Client: The target is a putative DeoR-type transcriptional regulator from Pseudomonadota, possibly just one domain of it.

Target sequence: MLASQRKQQILQILTEEKQVMSGELSQRFNVSEDSIRRDLRELAAEGKLQRVHGGALPVSAAIAPIETRKACRSPPSRRSPAPPPP

Starting nanobody, numbered sequentially along the chain: DVQLVESGGGLVQPGGSLRLSCAASESISSFAMLAWYRQGPGEQRELVAVIFIGGYTNYADSVKGRFTISRDNAKNMVYLLMSNLRPEDTAVYYCNRTRSEPWGQGTQVTVSS

Structure prediction before any mutation:
Amino acid sequence: MLASQRKQQILQILTEEKQVMSGELSQRFNVSEDSIRRDLRELAAEGKLQRVHGGALPVSAAIAPIETRKACRSPPSRRSPAPPPP
Amino acid sequence: DVQLVESGGGLVQPGGSLRLSCAASESISSFAMLAWYRQGPGEQRELVAVIFIGGYTNYADSVKGRFTISRDNAKNMVYLLMSNLRPEDTAVYYCNRTRSEPWGQGTQVTVSS
Repeated sequence: MLASQRKQQILQILTEEKQVMSGELSQRFNVSEDSIRRDLRELAAEGKLQRVHGGALPVSAAIAPIETRKACRSPPSRRSPAPPPP
Repeated sequence: DVQLVESGGGLVQPGGSLRLSCAASESISSFAMLAWYRQGPGEQRELVAVIFIGGYTNYADSVKGRFTISRDNAKNMVYLLMSNLRPEDTAVYYCNRTRSEPWGQGTQVTVSS
């Protein structure tokens, strides 16, 4: 299994299990834990998961990478008052 | 909750074959992975075989070349074809999809001369 394919499988497993642990992934994929940790680092750098001790968690819909979050862009206000500008 | 029920175990002579079955209570076509585990007497549960949604498989070194995992999405079944069985394959065999699922009762395989 290619590393790119393994990373995609990790994301699908994470969706189902809501967390992944490096030791379990190492056994399931039959690769070293260091290889799994590298995969998790790469996926986290792509914004596709959040690393935690010994594994990873899903990225919540309320958390976006900094480059996709536009500071000071006002969303359209409807009924709720917009927060005052700083 | 997905229920996974193992069957097909039994007593077999060394060198024999068995096919284990795992019946799921709902569709398995979207499951990221399905796996067989086993637990021998006085041993910890160990991973035996994995099949991923893309069709890739992995096996424990102790069973590689002798066991084959497969899935039938239309029947919601997972299989473990065991060939050239050895006494060290004696264990209770469990099917599981993820750690979030409870373990079933398993199916006993006994390989005895």

Consultant: All the structures and binding changes here are computed predictions, not laboratory measurements.

Client: The first step mutates the nanobody's CDR3: Thr98 to Leu and Arg99 to Ala. What happens?

Consultant: The pair is predicted to diminish binding sharply. In the parent, Thr98 rests against the target's Glu17, while Arg99 hydrogen-bonds to Glu17 through its backbone, touches Gln19 and forms a salt bridge with Glu24. The variant has no reliable placement. Losing a positive charge beside acidic residues is a plausible cause, but the mutations cannot be separated. Both are dropped.

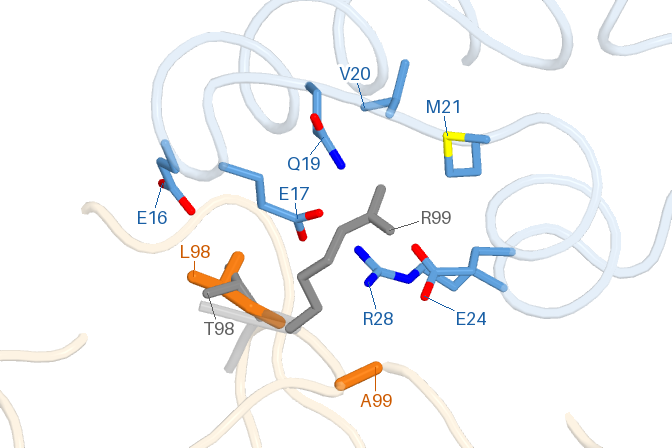
Thr98 to Leu and Arg99 to Ala near the target's Glu17, Gln19 and Glu24, with old side chains gray, new ones orange and target residues blue. Only one of the repeated predictions is pictured each time, with dashes for its possible hydrogen bonds; the description keeps to bonds found in a majority of the models.

Client: What about Gly54 to Leu with Tyr56 to Asn, in CDR2?

Consultant: That is a better predicted binder, and it becomes the parent. Gly54 only grazed the target's Gln9, whereas leucine lies against Gln5 and Gln9. Asn56 gives up tyrosine's contacts with the target's Met1 and Gln5, and the binder's Phe52 also leaves Met1. Leucine may cover the helix usefully, though either mutation could contribute.

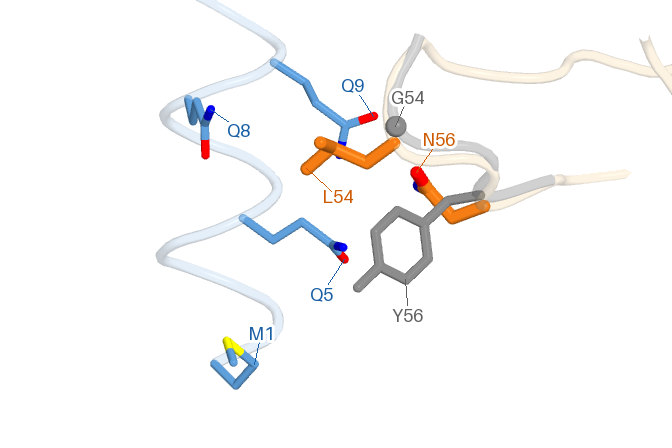
Gly54 to Leu and Tyr56 to Asn beside the target's Met1, Gln5, Gln8 and Gln9.

Client: And Thr98 to Ser alone?

Consultant: It is expected to enhance affinity, so it carries forward. Threonine presses against the target's Glu16 and Glu17, and serine just brushes them. Reduced contact doesn't itself explain a gain, but shedding a methyl group may ease crowding while keeping a hydroxyl near the acids.

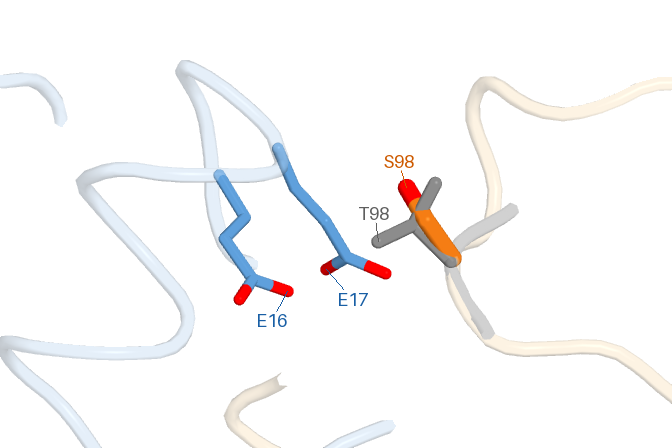
Thr98 to Ser beside the target's Glu16 and Glu17.

Client: Next, Phe31 to Lys in CDR1, with Asn56 back to Tyr?

Consultant: This variant is predicted to bind worse, and the parent stays. Position 31 hardly reaches the target with either side chain. In this parent, Asn56 touches the target's Met1 and hydrogen-bonds to Gln9; tyrosine bonds to Gln5 instead. The binder's Arg97 also loses its salt bridge to the target's Glu16, which may outweigh the contacts gained elsewhere.

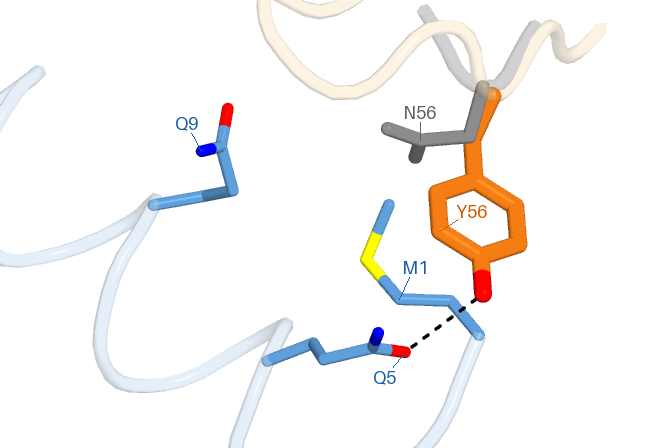
Asn56 to Tyr with the target's Met1, Gln5 and Gln9.

Client: How does Arg97 to Ile fare in CDR3?

Consultant: It is predicted to be very harmful and is discarded. Arginine pairs with the target's Glu16, while the shorter, uncharged isoleucine makes no lasting contact. Since this is a lone mutation, it suggests that the salt bridge is an important anchor.

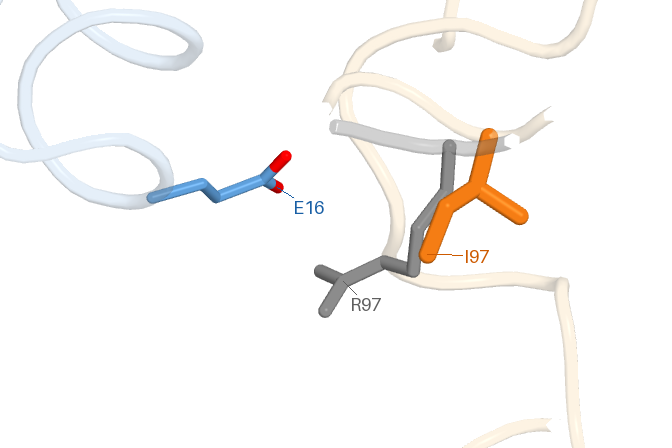
Arg97 to Ile near the target's Glu16.

Client: What does Ile53 to Arg do in CDR2?

Consultant: Predicted binding is about unchanged, so Ile53 stays. Both side chains merely skim the target's Gln12. The binder shifts and its Ala32 gains contact with the target's Glu16, without evident benefit.

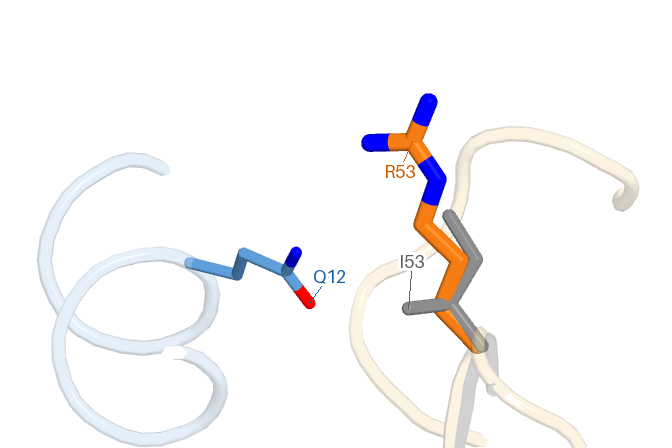
Ile53 to Arg near the target's Gln12, with the old binder laid onto the new pose.

Client: And Ser100 to His in CDR3?

Consultant: It is predicted to be harmless, but no improvement, and is not kept. Serine scarcely meets the target's Glu17; histidine leans on it and hydrogen-bonds to its backbone. Added contact need not mean better predicted binding.

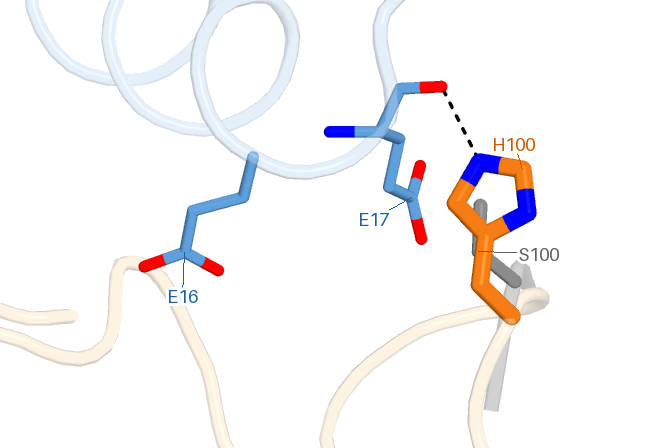
Ser100 to His beside the target's Glu16 and Glu17.

Client: What of Phe31 to Tyr with Ala32 to Ile, in CDR1?

Consultant: The result is a much poorer predicted binder, so both are dropped. Phe31 is peripheral, but Ala32 nestles against the target's Gln12 and Ile13, with a backbone hydrogen bond to Glu16. The variant finds no dependable position. Isoleucine may be too bulky there, although tyrosine could share the blame.

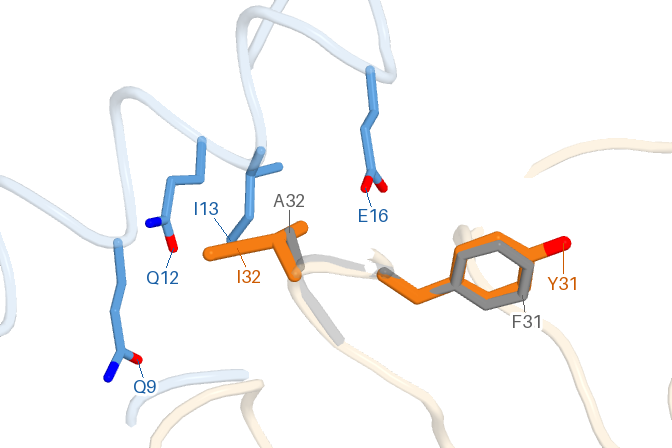
Phe31 to Tyr and Ala32 to Ile near the target's Gln12, Ile13 and Glu16, with the variant laid onto the parent's pose.

Client: Suppose Asn58 to Thr, in CDR2, accompanies Ser100 to His?

Consultant: Together they are predicted to boost binding, and both enter the parent. Thr58 keeps asparagine's hydrogen bond to the target's Arg28 backbone and its contacts with Phe29 and Asn30, but loses the bond to Phe29's backbone. His100 again engages the target's Glu17. Histidine alone made little difference, which points to threonine or the combination, though the contacts don't reveal why.

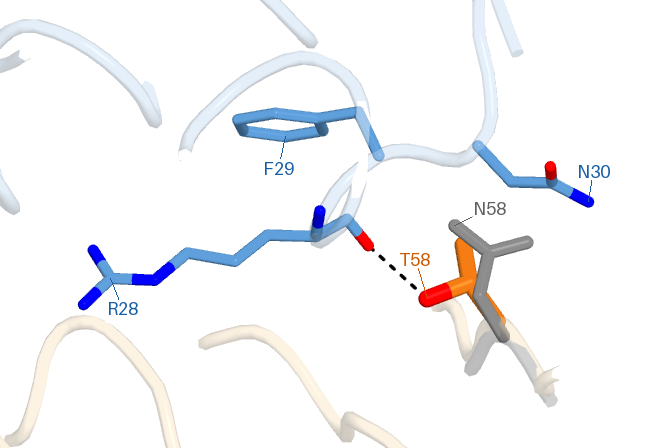
Asn58 to Thr against the target's Arg28, Phe29 and Asn30.

Client: Then Phe31 to Met with Ile53 to Arg?

Consultant: This design is predicted to bind better and becomes the parent. Met31 remains marginal, but Arg53 now lies along the target's Gln12, which isoleucine only grazed. Elsewhere, the binder's Ala32, Phe52 and Tyr59 gain contacts with the target's Glu16, Met1 and Asn30 respectively, while Thr58 leaves Asn30 and Arg99 loses a salt bridge to Glu17. Arg53 alone was neutral in an earlier parent, so the gain may reflect a broader resettling.

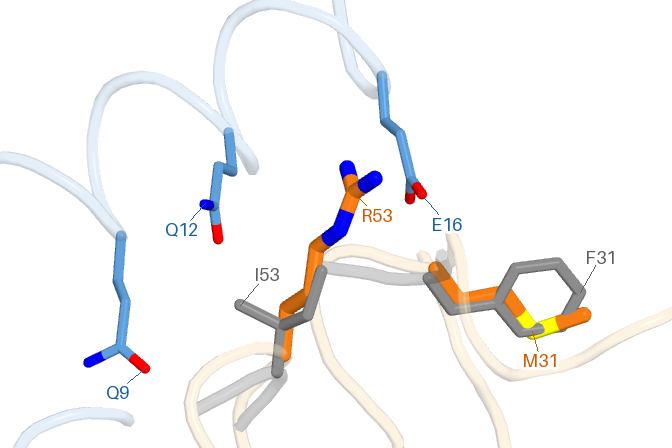
Phe31 to Met and Ile53 to Arg near the target's Gln9, Gln12 and Glu16.

Client: How about Ala32 to Thr with Val50 to Ser, in CDR2?

Consultant: They are expected to reduce affinity greatly, and neither is kept. Thr32 adds a hydrogen bond to the target's Glu16, but Ser50 largely loses valine's contact with Arg28. The binder's Met33 and Phe52 both leave the target's Ile13, and Phe52 leaves Met1. New polar bonds apparently cannot replace that nonpolar contact.

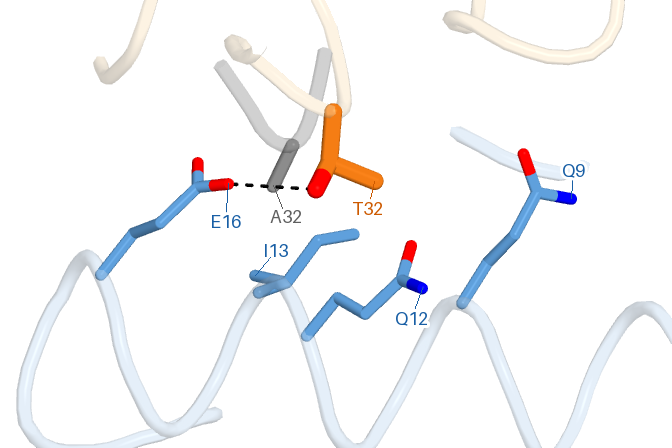
Ala32 to Thr beside the target's Gln9, Gln12, Ile13 and Glu16.

Client: And Met31 to Leu?

Consultant: Predicted affinity hardly moves, so Met31 remains. Either side chain only brushes the target's Glu16, consistent with a position at the rim.

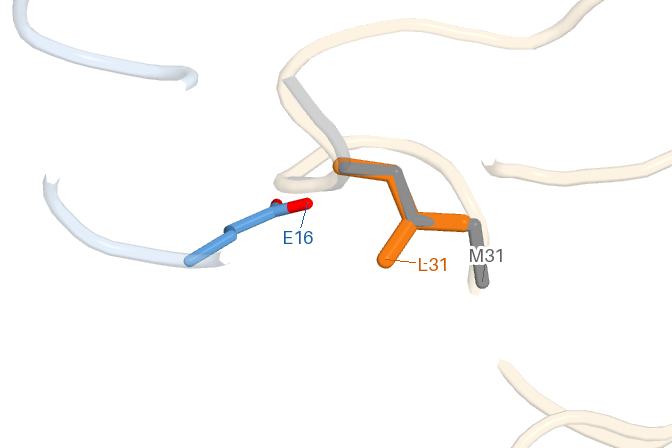
Met31 to Leu near the target's Glu16.

Client: What about its CDR1 neighbor, Ser30 to Phe?

Consultant: That is predicted to be harmless, without benefit, and the parent stands. Like serine, the ring makes only glancing contact with the target's Glu16, so its bulk seems to go unused.

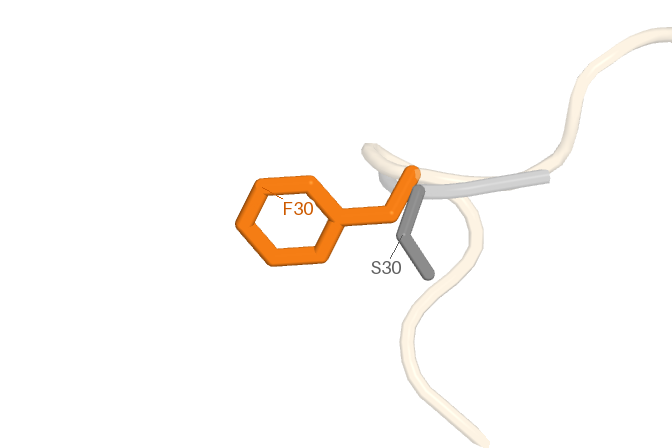
Ser30 to Phe, with no target residue close enough to be drawn.

Client: What happens with Ala32 to Gln alone?

Consultant: It is predicted to diminish binding severely and is dropped. Glutamine keeps alanine's contacts with the target's Gln12 and Glu16 but loses Ile13. Again the binder's Met33 and Phe52 come away from Ile13, and Phe52 from Met1. This isolates position 32 and suggests that a larger side chain props the interface open.

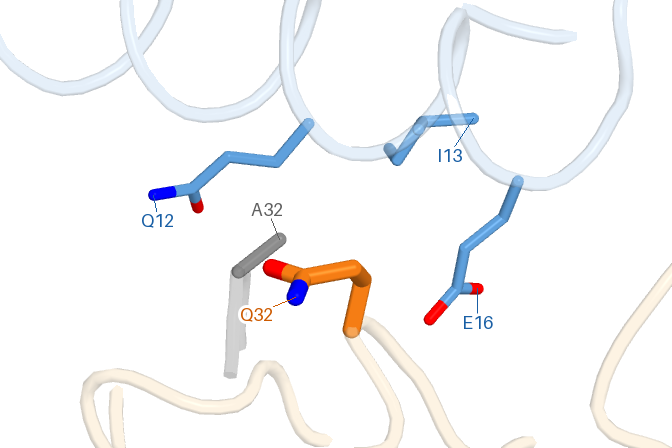
Ala32 to Gln with the target's Gln12, Ile13 and Glu16.

Client: And Arg53 to Glu with Tyr59 to Trp, both in CDR2?

Consultant: That variant is predicted to bind far worse, so the parent is retained. Glu53 hydrogen-bonds to the target's Gln12 where arginine lay against it, and Trp59 preserves the backbone bond to Asn30. However, the binder's Leu54 and Ser98 lose hydrogen bonds to the target's Gln9 and Glu17. A negative charge may suit this partly acidic helix poorly, but tryptophan could also be responsible.

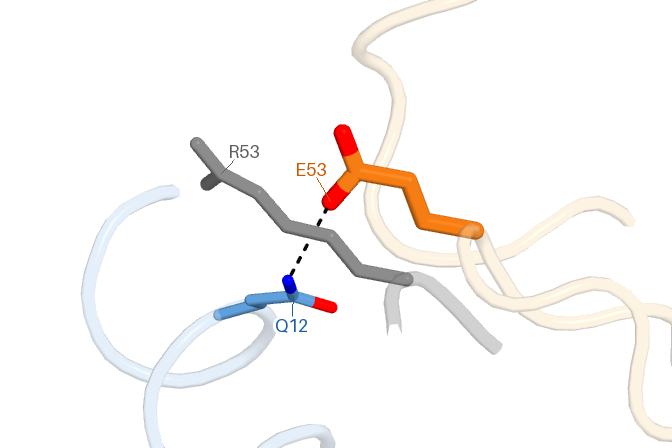
Arg53 to Glu beside the target's Gln12.

Client: What about Ala32 to Asn with Arg53 to Asn?

Consultant: The pair is predicted to be strongly harmful and is discarded. Asn32 bonds to the target's Gln12 backbone but loses Ile13 and Glu16, while Asn53 bonds to Gln9 and Gln12. The binder's Met33 and Phe52 again lose their hold on Ile13. That echoes the other enlargements of position 32, though Asn53 may contribute.

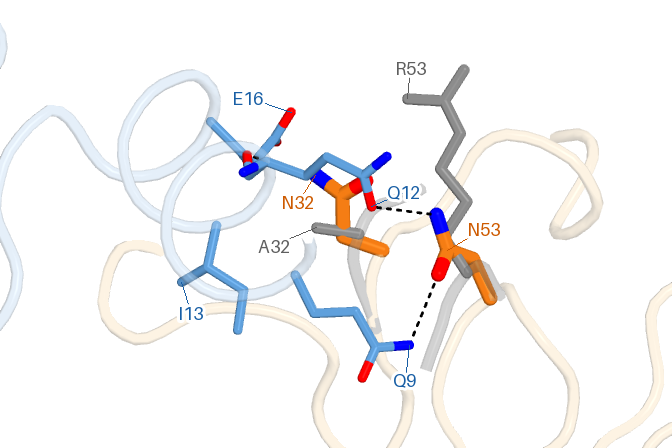
Ala32 to Asn and Arg53 to Asn near the target's Gln9, Gln12, Ile13 and Glu16.

Client: And Phe52 to Tyr, in CDR2?

Consultant: It is expected to reduce affinity drastically, and Phe52 stays. Phenylalanine sits among the target's Met1, Gln9, Ile13, Arg28 and Phe29; with tyrosine, no trustworthy binding arrangement emerges. That largely nonpolar site probably lacks room, or a bonding partner, for the hydroxyl.

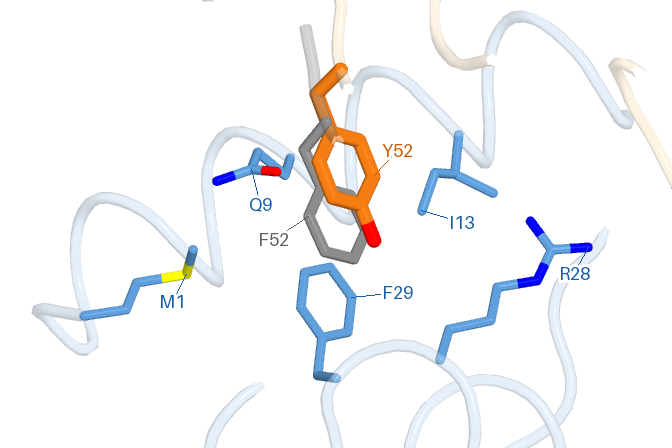
Phe52 to Tyr among the target's Met1, Gln9, Ile13, Arg28 and Phe29.

Client: Which design comes out best overall?

Consultant: The current parent, a far better predicted binder than the start, with a confidently modelled interface. It carries Phe31 to Met, Ile53 to Arg, Gly54 to Leu, Tyr56 to Asn, Asn58 to Thr, Thr98 to Ser and Ser100 to His.

Its sequence is: DVQLVESGGGLVQPGGSLRLSCAASESISSMAMLAWYRQGPGEQRELVAVIFRLGNTTYADSVKGRFTISRDNAKNMVYLLMSNLRPEDTAVYYCNRSRHEPWGQGTQVTVSS

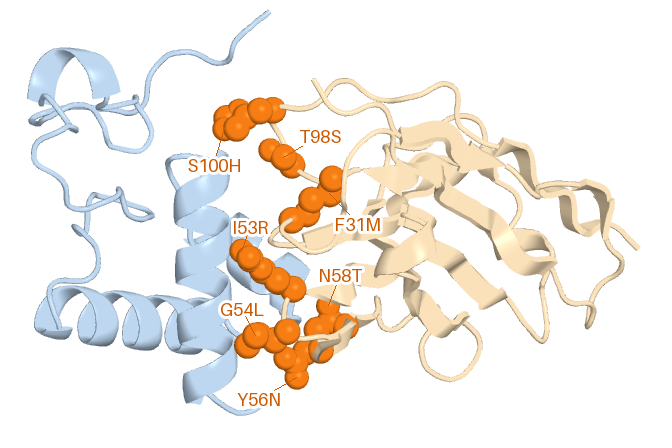
The whole final complex, with the target pale blue, the binder pale orange and side chains that differ from the start as orange spheres.

Client: So what does this target want from a binder?

Consultant: The predictions favor a close nonpolar fit around the target's Ile13, Arg28 and Phe29, supplied by the binder's small Ala32 and unsubstituted Phe52 ring, with Met33, Leu47 and Val50 alongside. The target's acidic residues favor arginines: the binder's Arg97 for Glu16 and, less certainly, Arg99 for Glu24, with a small polar Ser98 beside Glu17.

In CDR2, the predictions favor Arg53, Leu54 and Asn56 along the target's glutamine-rich helix and Thr58 by its Phe29, although those gains all came from paired mutations. Binder positions 30, 31 and 100 appear more forgiving. The changes to avoid are enlarging Ala32, adding a hydroxyl to Phe52, removing the CDR3 arginines and trading contact with the target's Ile13 for extra hydrogen bonds.